# Reading a Modelled Nanobody Interface, Edit by Edit

The target is a GGDEF domain-containing protein from Sulfolobaceae, and the sequence shown may be one domain of it. Every structure and every outcome here was computed; no binding was measured in the laboratory.

Target sequence: MDGIKAGLLKLKEITQDVKVFRFEDQYTLVGIAKVGCRDKSKIVDAVLDEVYKHGDEFNLTILLLTRDSFEKIKDSLGEDITERVLAGSEEVL

The binder is a nanobody, a single antibody domain of 113 residues. Residues are numbered sequentially along each chain, not by an antibody scheme.

Starting binder sequence: QVQLQESGGGLVQPGGSLRLSCAASGTISGINPDGWYRQAPGKERELVASIYGTVLKYYAESVEGRFTISRDNVKNTLYLQMNSLKPEDTAMYYCRDRDTDSWGQGTQVTVSS

A model of the two together, with the target as the first chain:
């Protein structure tokens, strides 16, 4: 869970909006950004590096989507746990 | 200098499947491929999928749900399983090791009836 939160916060620094979804033991971290980002490689590398600092004991897939694409598939990603992940840290205090 | 070798490309019908492989050529050690890219004629090269270790993954929006990246850490070989192929997937596919910025020469995937 800490690695997922770290990835979520890192992606939030870079994209317009972020969500994290859970289906069974699979997590999907979504960054919602404008189409055509030439730096997708760098963004992905930065987020994965941040997540990996916290271990690899969870299955995580990262997606970078436009708003339109996100709306088309969001119901297939499972439960939106974004607020739960954010609230589960000391920084809420 | 090219240090990686892709294989598994070819001509396939829409809806078909292909599995790409990527490994270091020769005896060069320390190269660990971790990403697949593709380039269609007249377009910029785009990141298709990348993997960190064996479980932390990224997929491009256009291939999510159809492509699966995986890695055999014993053989140090990177794979891309491509299912439900579409004509839009037609491109030269390249593997990369981001730590050394090493690229392969590419393998052509053509999806056409």

The site on the target combines two surfaces. Helices supply Lys40, Ser41, Val44, Asp45, Leu48, Asp49, Val51 and Tyr52, a mixture of greasy and acidic side chains. Beside them runs a strand, Asn59 to Leu65, with an open backbone edge and several greasy side chains. A loop with Gly55, Asp56 and Phe58 links the two.

In the starting model, the binder's CDR2 lies along that strand, pairing backbone to backbone through Lys57 and Tyr59. Its Tyr52 sits over the helix, and Arg98 in CDR3 forms salt bridges with target Asp45 and Asp49. Each trial below changed one or two binder residues in the current lead.

Trial 1. The predicted affinity conferred by L56I and K57E together trailed that of the current lead, which stayed as it was. Both residues are in CDR2. Leu56 had packed against target Val51 and Phe58, while Lys57 had paired through its backbone with Leu60 and Ile62. The variant gave no dependable placement, so its new contacts cannot be read. Swapping a positive charge for a negative one near an acidic site may have hurt, but the two edits cannot be separated.

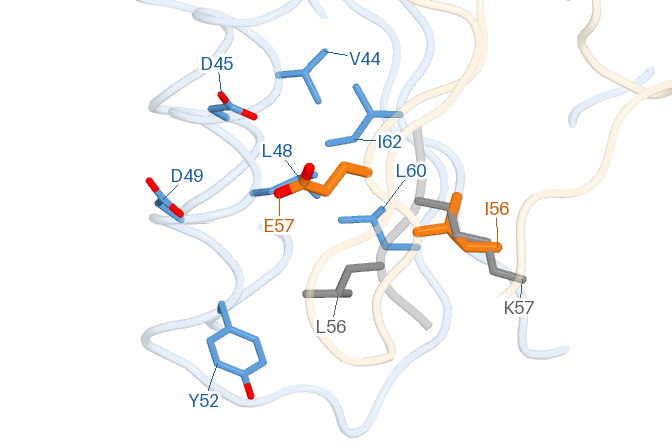
L56I and K57E laid onto the earlier design's pose, with the old side chains in gray, the new ones in orange and target residues including Val44, Asp45, Leu48 and Tyr52 in blue. Only one of the repeated predictions is pictured each time, with dashes for its possible hydrogen bonds; the description keeps to bonds found in a majority of the models.

Trial 2. The variant carrying S50L and L56Y was predicted to bind less strongly than the current lead, which was kept. Ser50, in CDR2, had only grazed target Val44 and Leu48; Leu56 had filled a greasy spot beside Val51 and Phe58. Again the model settled on no trustworthy pose. Both new side chains are larger than the old, so crowding is a possible reason, though neither edit can be singled out.

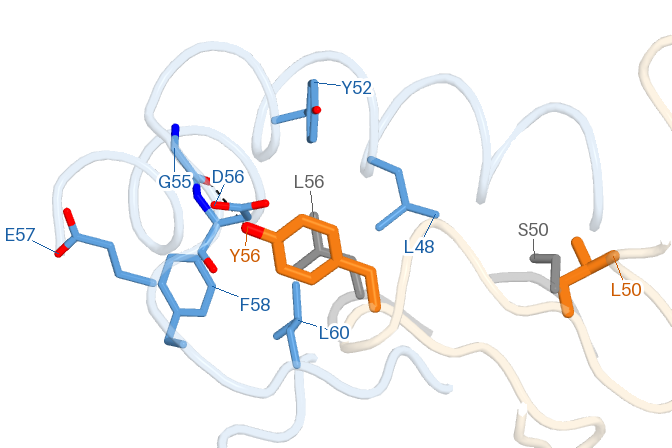
S50L and L56Y near target residues Leu48, Tyr52, Asp56 and Phe58.

Trial 3. Y59V with R96I: a worse binder, by prediction, and neither edit was carried forward. Tyr59, at the end of CDR2, had packed on target Thr61 and paired through its backbone with Ile62. Arg96, in CDR3, had come only loosely near Ser41. The variant's pose was too uncertain to show what replaced these contacts. Valine offers less surface than tyrosine, and isoleucine removes a positive charge; either loss might have contributed.

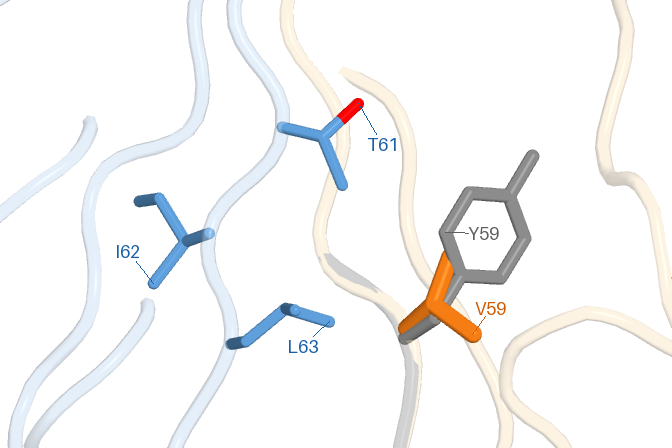
Y59V beside target residues Thr61, Ile62 and Leu63.

Trial 4. The Y58E variant, modelled in complex with the target, was seemingly a weaker binder, and the current lead stood. Tyr58, in CDR2, had packed against Val44 on the helix and Ile62 and Leu64 on the strand. No reliable pose emerged with glutamate there. This was a single edit, so the change belongs to position 58: a charged side chain probably suits that greasy patch poorly.

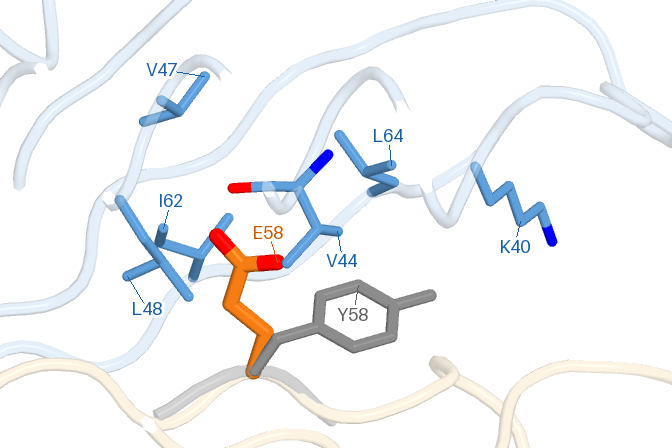
Y58E laid onto the earlier design's pose, near target residues Val44, Leu48, Ile62 and Leu64.

Trial 5. Binding to the target was examined for the Y52R variant, and the computed result was a large gain over the current lead. Y52R was carried forward. The binder's Tyr52, in CDR2, had packed on target Leu48 and Tyr52 and hydrogen-bonded to Asp49. Arg52 kept the packing and formed salt bridges with both Asp45 and Asp49. Elsewhere, Val55 gained a backbone pairing with Leu60. The likely reason is charge: a positive side chain now faced two acidic ones.

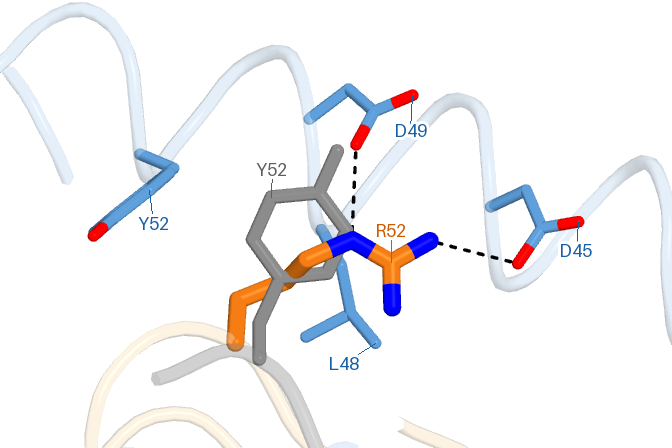
Y52R beside target residues Asp45, Leu48, Asp49 and Tyr52.

Trial 6. The model suggested that G53A and Y58W together left affinity for the target far lower than before, so the current lead was unchanged. Both positions are in CDR2. Ala53 packed on target Tyr52 and Asp56, which Gly53 had merely approached. Trp58 kept Val44 and Ile62 but lost Leu64. Tyr59 gained packing on Leu63, while Tyr37 lost its hydrogen bond to Ser41 and Leu56 its contact with Asp56. The larger side chains may have disturbed a close fit, but this pair does not show which one mattered.

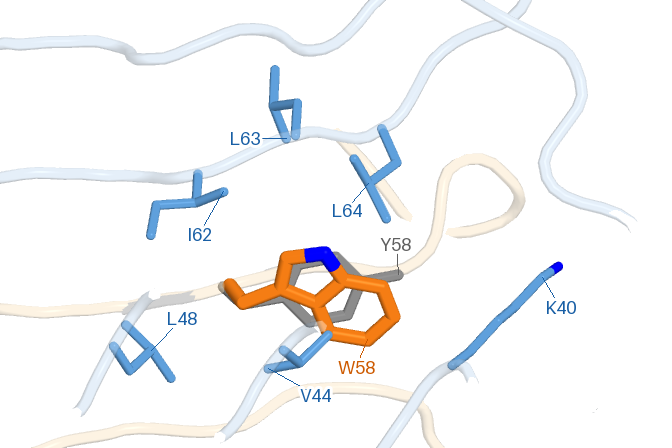
Y58W near target residues Lys40, Val44, Ile62 and Leu64.

Trial 7. The predicted affinity conferred by G53N and K57D fell far short of the current lead's, and neither edit was kept. These CDR2 changes came with a shifted pose. Asp57 packed on target Leu48 and Tyr52 and hydrogen-bonded to Tyr52, but the backbone pairing of Lys57 with Leu60 and Ile62 was gone. Asn53 still only neared Asp56. In the framework, Tyr37 switched its hydrogen bond from Ser41 to Asp45, and Glu44 found Lys42; Arg52 no longer packed on Leu48. Added negative charge near an acidic site is a plausible contributor, though the edits came together.

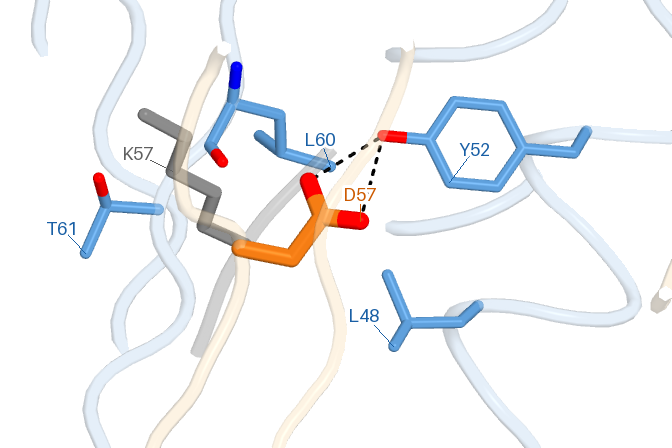
K57D near target residues Leu48, Tyr52, Leu60 and Thr61.

Trial 8. The variant with K57R and R98K was predicted to bind more strongly than the current lead, and both edits were carried forward. Arg57, in CDR2, kept the backbone pairing with Leu60 and Ile62. In CDR3, Lys98 still packed on Asp45 but held a salt bridge only with Asp49, while neighboring Arg96 gained one with Asp45. Both edits preserved positive charge, which fits this acidic surface. The gain cannot be divided between them.

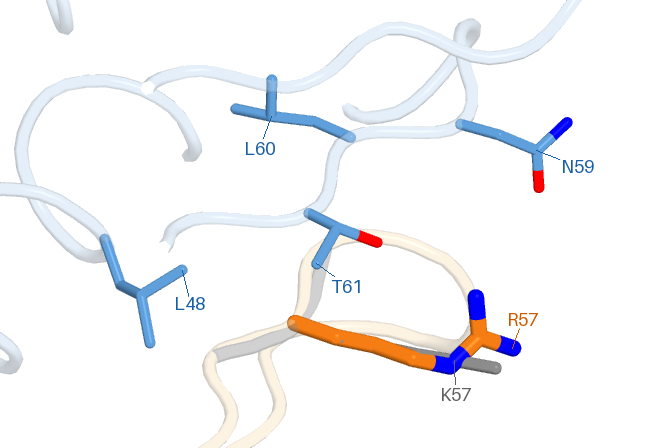
K57R beside target residues Leu48, Asn59, Leu60 and Thr61.

Trial 9. Y58H with Y59R: a far worse binder, by prediction, leaving the current lead in place. Tyr58 had covered target Val44, Ile62 and Leu64, and Tyr59 had packed on Thr61 while pairing through its backbone with Ile62. With both tyrosines replaced, the model gave no pose worth interpreting. More polar side chains probably cover this greasy surface less well, but the share of each edit is unknown.

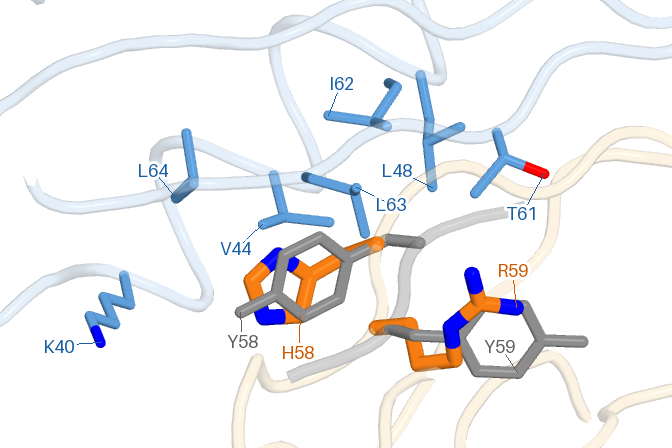
Y58H and Y59R laid onto the earlier design's pose, near target residues Val44, Thr61, Ile62 and Leu64.

Trial 10. The variant with D34L and V55S, modelled in complex with the target, was seemingly no different as a binder, and the current lead was retained. Position 34, in CDR1, had no steady target contact before or after. In CDR2, the side chain of Ser55 hydrogen-bonded to the backbone of Asp56 and Phe58, replacing valine's packing on Asp56; packing on Asn59 and pairing with Leu60 remained. Elsewhere, Arg52 and Arg96 lost their salt bridges with Asp45, and Lys98 moved from Asp49 to Asp45. These gains and losses may roughly have cancelled.

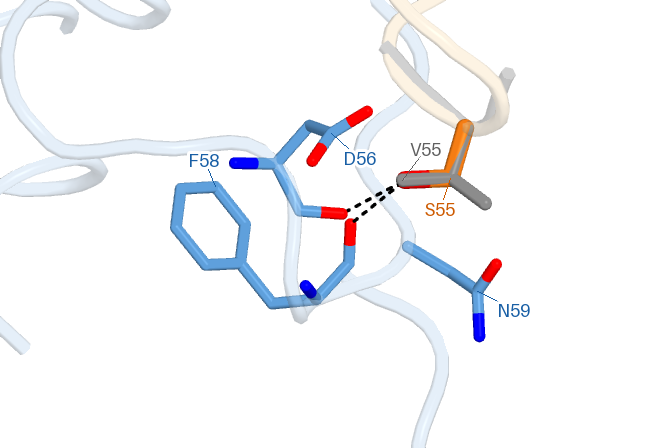
V55S near target residues Asp56, Phe58 and Asn59.

Trial 11. Binding to the target was examined for Y58W alone, and the predicted result was a loss relative to the current lead, which remained. In CDR2, Trp58 kept Val44 and Ile62 and added Lys40, but gave up Leu64. Val55 gained packing on Phe58, while Arg96 lost its salt bridge with Asp45. Tryptophan is aromatic and greasy like tyrosine, so its greater bulk is the likelier problem.

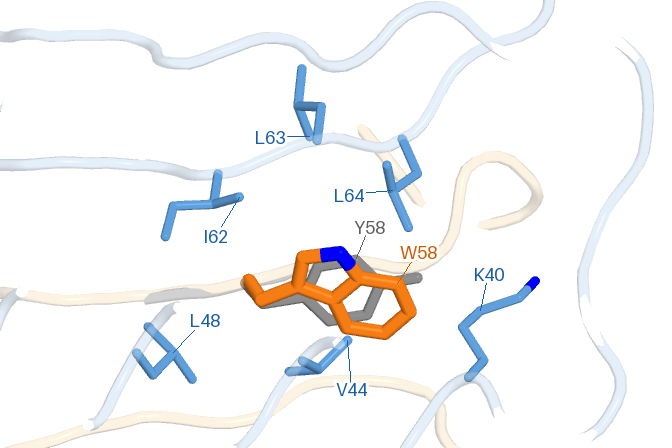
Y58W near target residues Lys40, Val44, Ile62 and Leu64.

Trial 12. The model suggested that V55N and K98H together left affinity for the target higher than before, and both edits entered the current lead. In CDR2, the side chain of Asn55 hydrogen-bonded to the backbone of Asp56, while packing on Asn59 and pairing with Leu60 persisted. In CDR3, His98 kept its packing on Asp45 and exchanged the salt bridge with Asp49 for a hydrogen bond. Thr54 gained a backbone hydrogen bond to Asp56, though binder Asp99 now sat near the like-charged Asp49. Asparagine's added polarity may have helped, but the pair hides each edit's share.

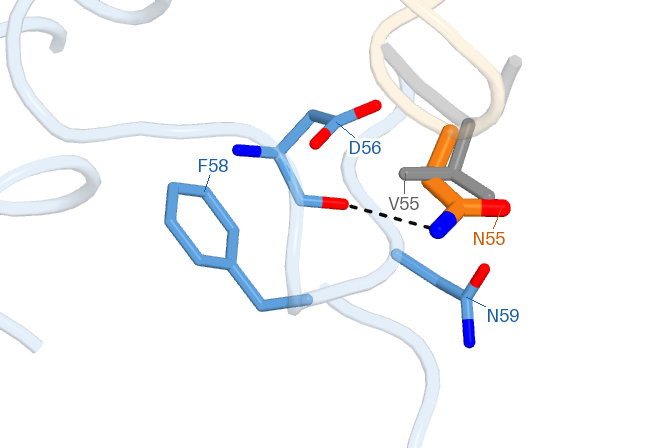
V55N near target residues Asp56, Phe58 and Asn59.

Trial 13. The predicted affinity conferred by R57Y and Y58R trailed far behind that of the current lead, and neither edit was adopted. Arg57 had paired through its backbone with Leu60 and Ile62; Tyr58 had packed on Val44, Ile62 and Leu64. No dependable pose came from the variant. A charged arginine in the greasy patch is a reasonable suspect, but R57Y was changed alongside it.

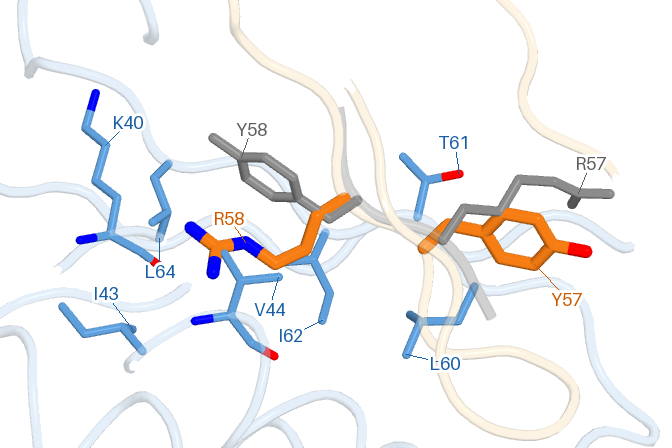
R57Y and Y58R laid onto the earlier design's pose, near target residues Val44, Leu60, Ile62 and Leu64.

Trial 14. The S50N variant was predicted to bind about as strongly as the current lead, which was left unchanged. In CDR2, Ser50 had only skimmed target Val44 and Leu48. Asn50 packed on Val44 and hydrogen-bonded to Asp45. The added contacts do not explain why no gain was predicted.

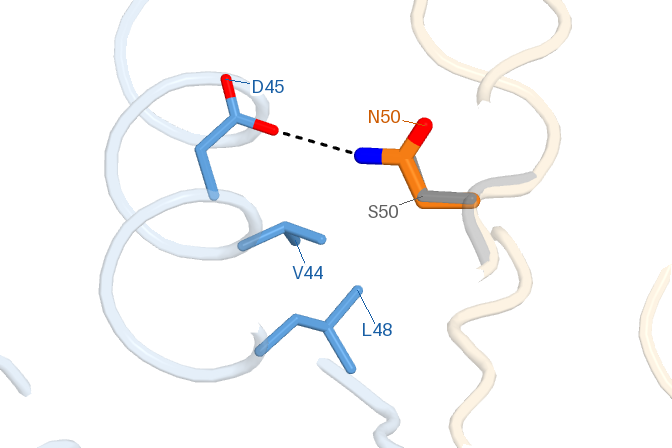
S50N near target residues Val44, Asp45 and Leu48.

Trial 15. S50P: a worse binder, by prediction, so Ser50 stayed in the current lead. Pro50 packed on target Val44 and Leu48, Tyr58 gained packing on Leu63, and Asp99 no longer crowded the like-charged Asp49. All of this looks favorable, so the contacts do not account for the loss.

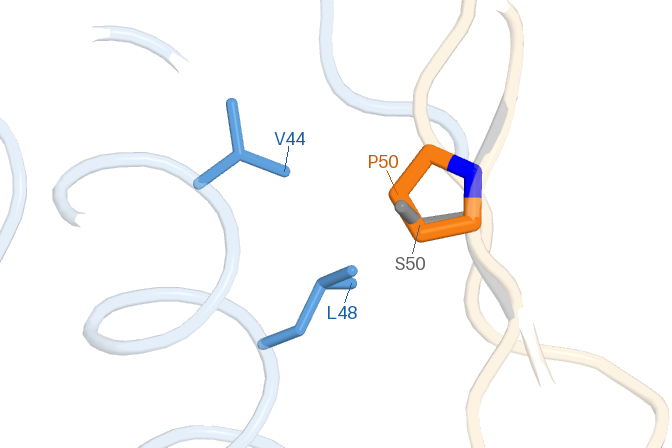
S50P near target residues Val44 and Leu48.

Trial 16. The N55T variant, modelled in complex with the target, was seemingly no different as a binder, and Asn55 was kept. In CDR2, the side chain of Thr55 hydrogen-bonded to the backbone of both Asp56 and Phe58, where Asn55 had reached only Asp56. Packing on Asn59 and pairing with Leu60 were preserved, but Thr54 lost its backbone hydrogen bond to Asp56. Another small polar side chain apparently did a similar job.

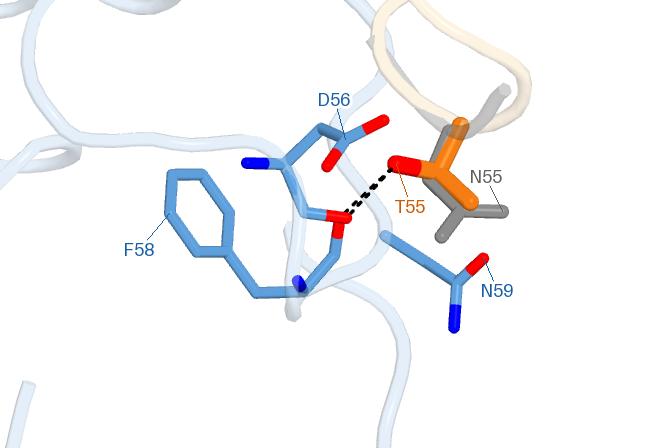
N55T near target residues Asp56, Phe58 and Asn59.

Trial 17. Binding to the target was examined for N55R with Y58I, and the predicted result was a large loss relative to the current lead, which stayed. Asn55 had bonded to the backbone of Asp56, and Tyr58 had packed on Val44, Ile62 and Leu64. The new pose was too unsure to interpret. Arginine is much bulkier than asparagine, and isoleucine lacks tyrosine's aromatic ring; either change could be responsible.

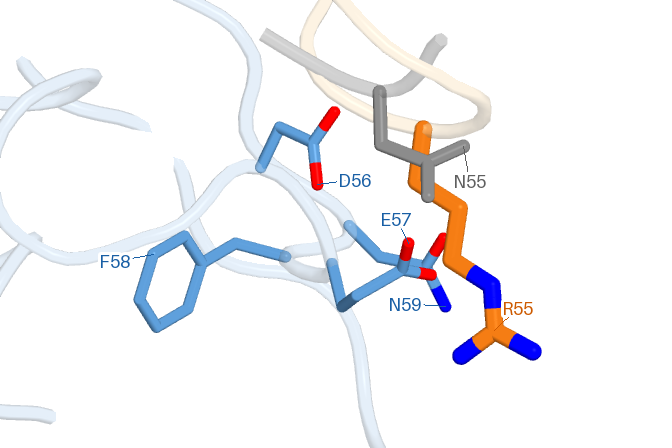
N55R near target residues Asp56, Glu57, Phe58 and Asn59.

Trial 18. The model suggested that I28D left affinity for the target about where it was, and the edit was not carried forward. Position 28, in CDR1, had no steady target contact with either side chain. That distance probably explains why even a change from greasy to charged mattered little.

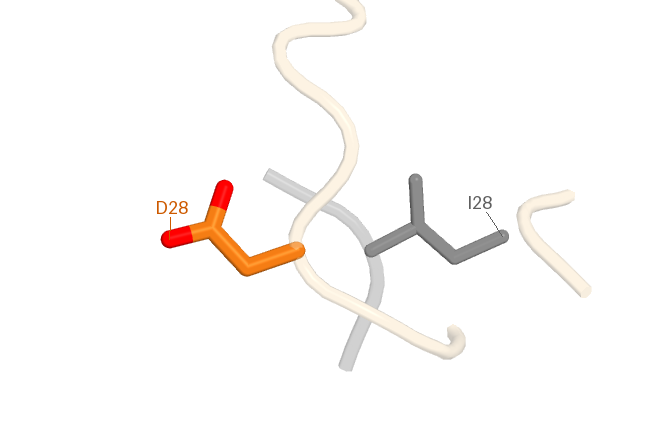
I28D in CDR1, with no target residue close enough to be drawn.

Trial 19. The predicted affinity conferred by T54H roughly equaled that of the current lead, and Thr54 was retained. This CDR2 residue makes a hydrogen bond to Asp56 through its backbone, and His54 kept it. Since the side chain does not make that bond, its identity probably matters less here.

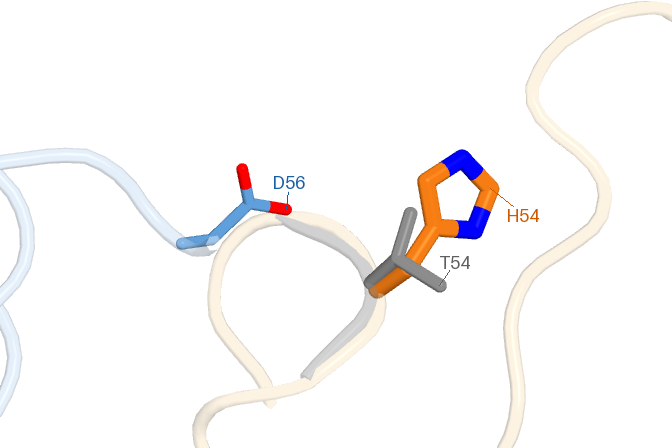
T54H beside target residue Asp56.

The best design overall was the lead established in trial 12. It carries Y52R, V55N and K57R, plus histidine at position 98, reached from arginine by way of lysine. It was predicted to bind far more strongly than the start, with a confidently modelled interface.

Final binder sequence: QVQLQESGGGLVQPGGSLRLSCAASGTISGINPDGWYRQAPGKERELVASIRGTNLRYYAESVEGRFTISRDNVKNTLYLQMNSLKPEDTAMYYCRDHDTDSWGQGTQVTVSS

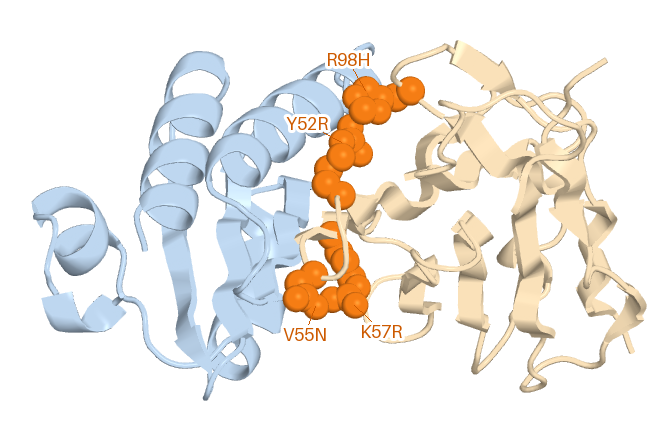
The whole final complex, with the target in pale blue, the binder in pale orange and the side chains that differ from the start as orange spheres.

What this target wants, as far as the predictions favor anything, is a CDR2 that follows the strand and places positive charge over the helix. Position 52 carries the clearest lesson: arginine, tested alone, reaches Asp45 and Asp49 while still packing on Leu48 and Tyr52. Position 58 favors tyrosine against Val44, Ile62 and Leu64. Glutamate and tryptophan each looked worse there alone, and histidine, arginine and isoleucine appeared only in losing pairs. Tyrosine at 59 and leucine at 56 also seem worth keeping, though their replacements were tested only in pairs.

At 57, arginine was part of a gain, while acidic residues and tyrosine appeared in losing pairs; the backbone pairing there deserves protection. Position 55 favors a small polar side chain that can bond to the loop's backbone, with asparagine and threonine predicted to be nearly equal. At 98, a side chain that can engage Asp45 and Asp49 fits, but the value of histidine over lysine was never isolated. Position 50 tolerates asparagine but not proline, and changes to Gly53 are best approached cautiously, since both came in losing pairs. Above all, the predictions advise against placing charge in the greasy patch under Tyr58 and, with less certainty because the evidence comes from pairs, against adding negative charge beside the acidic helix.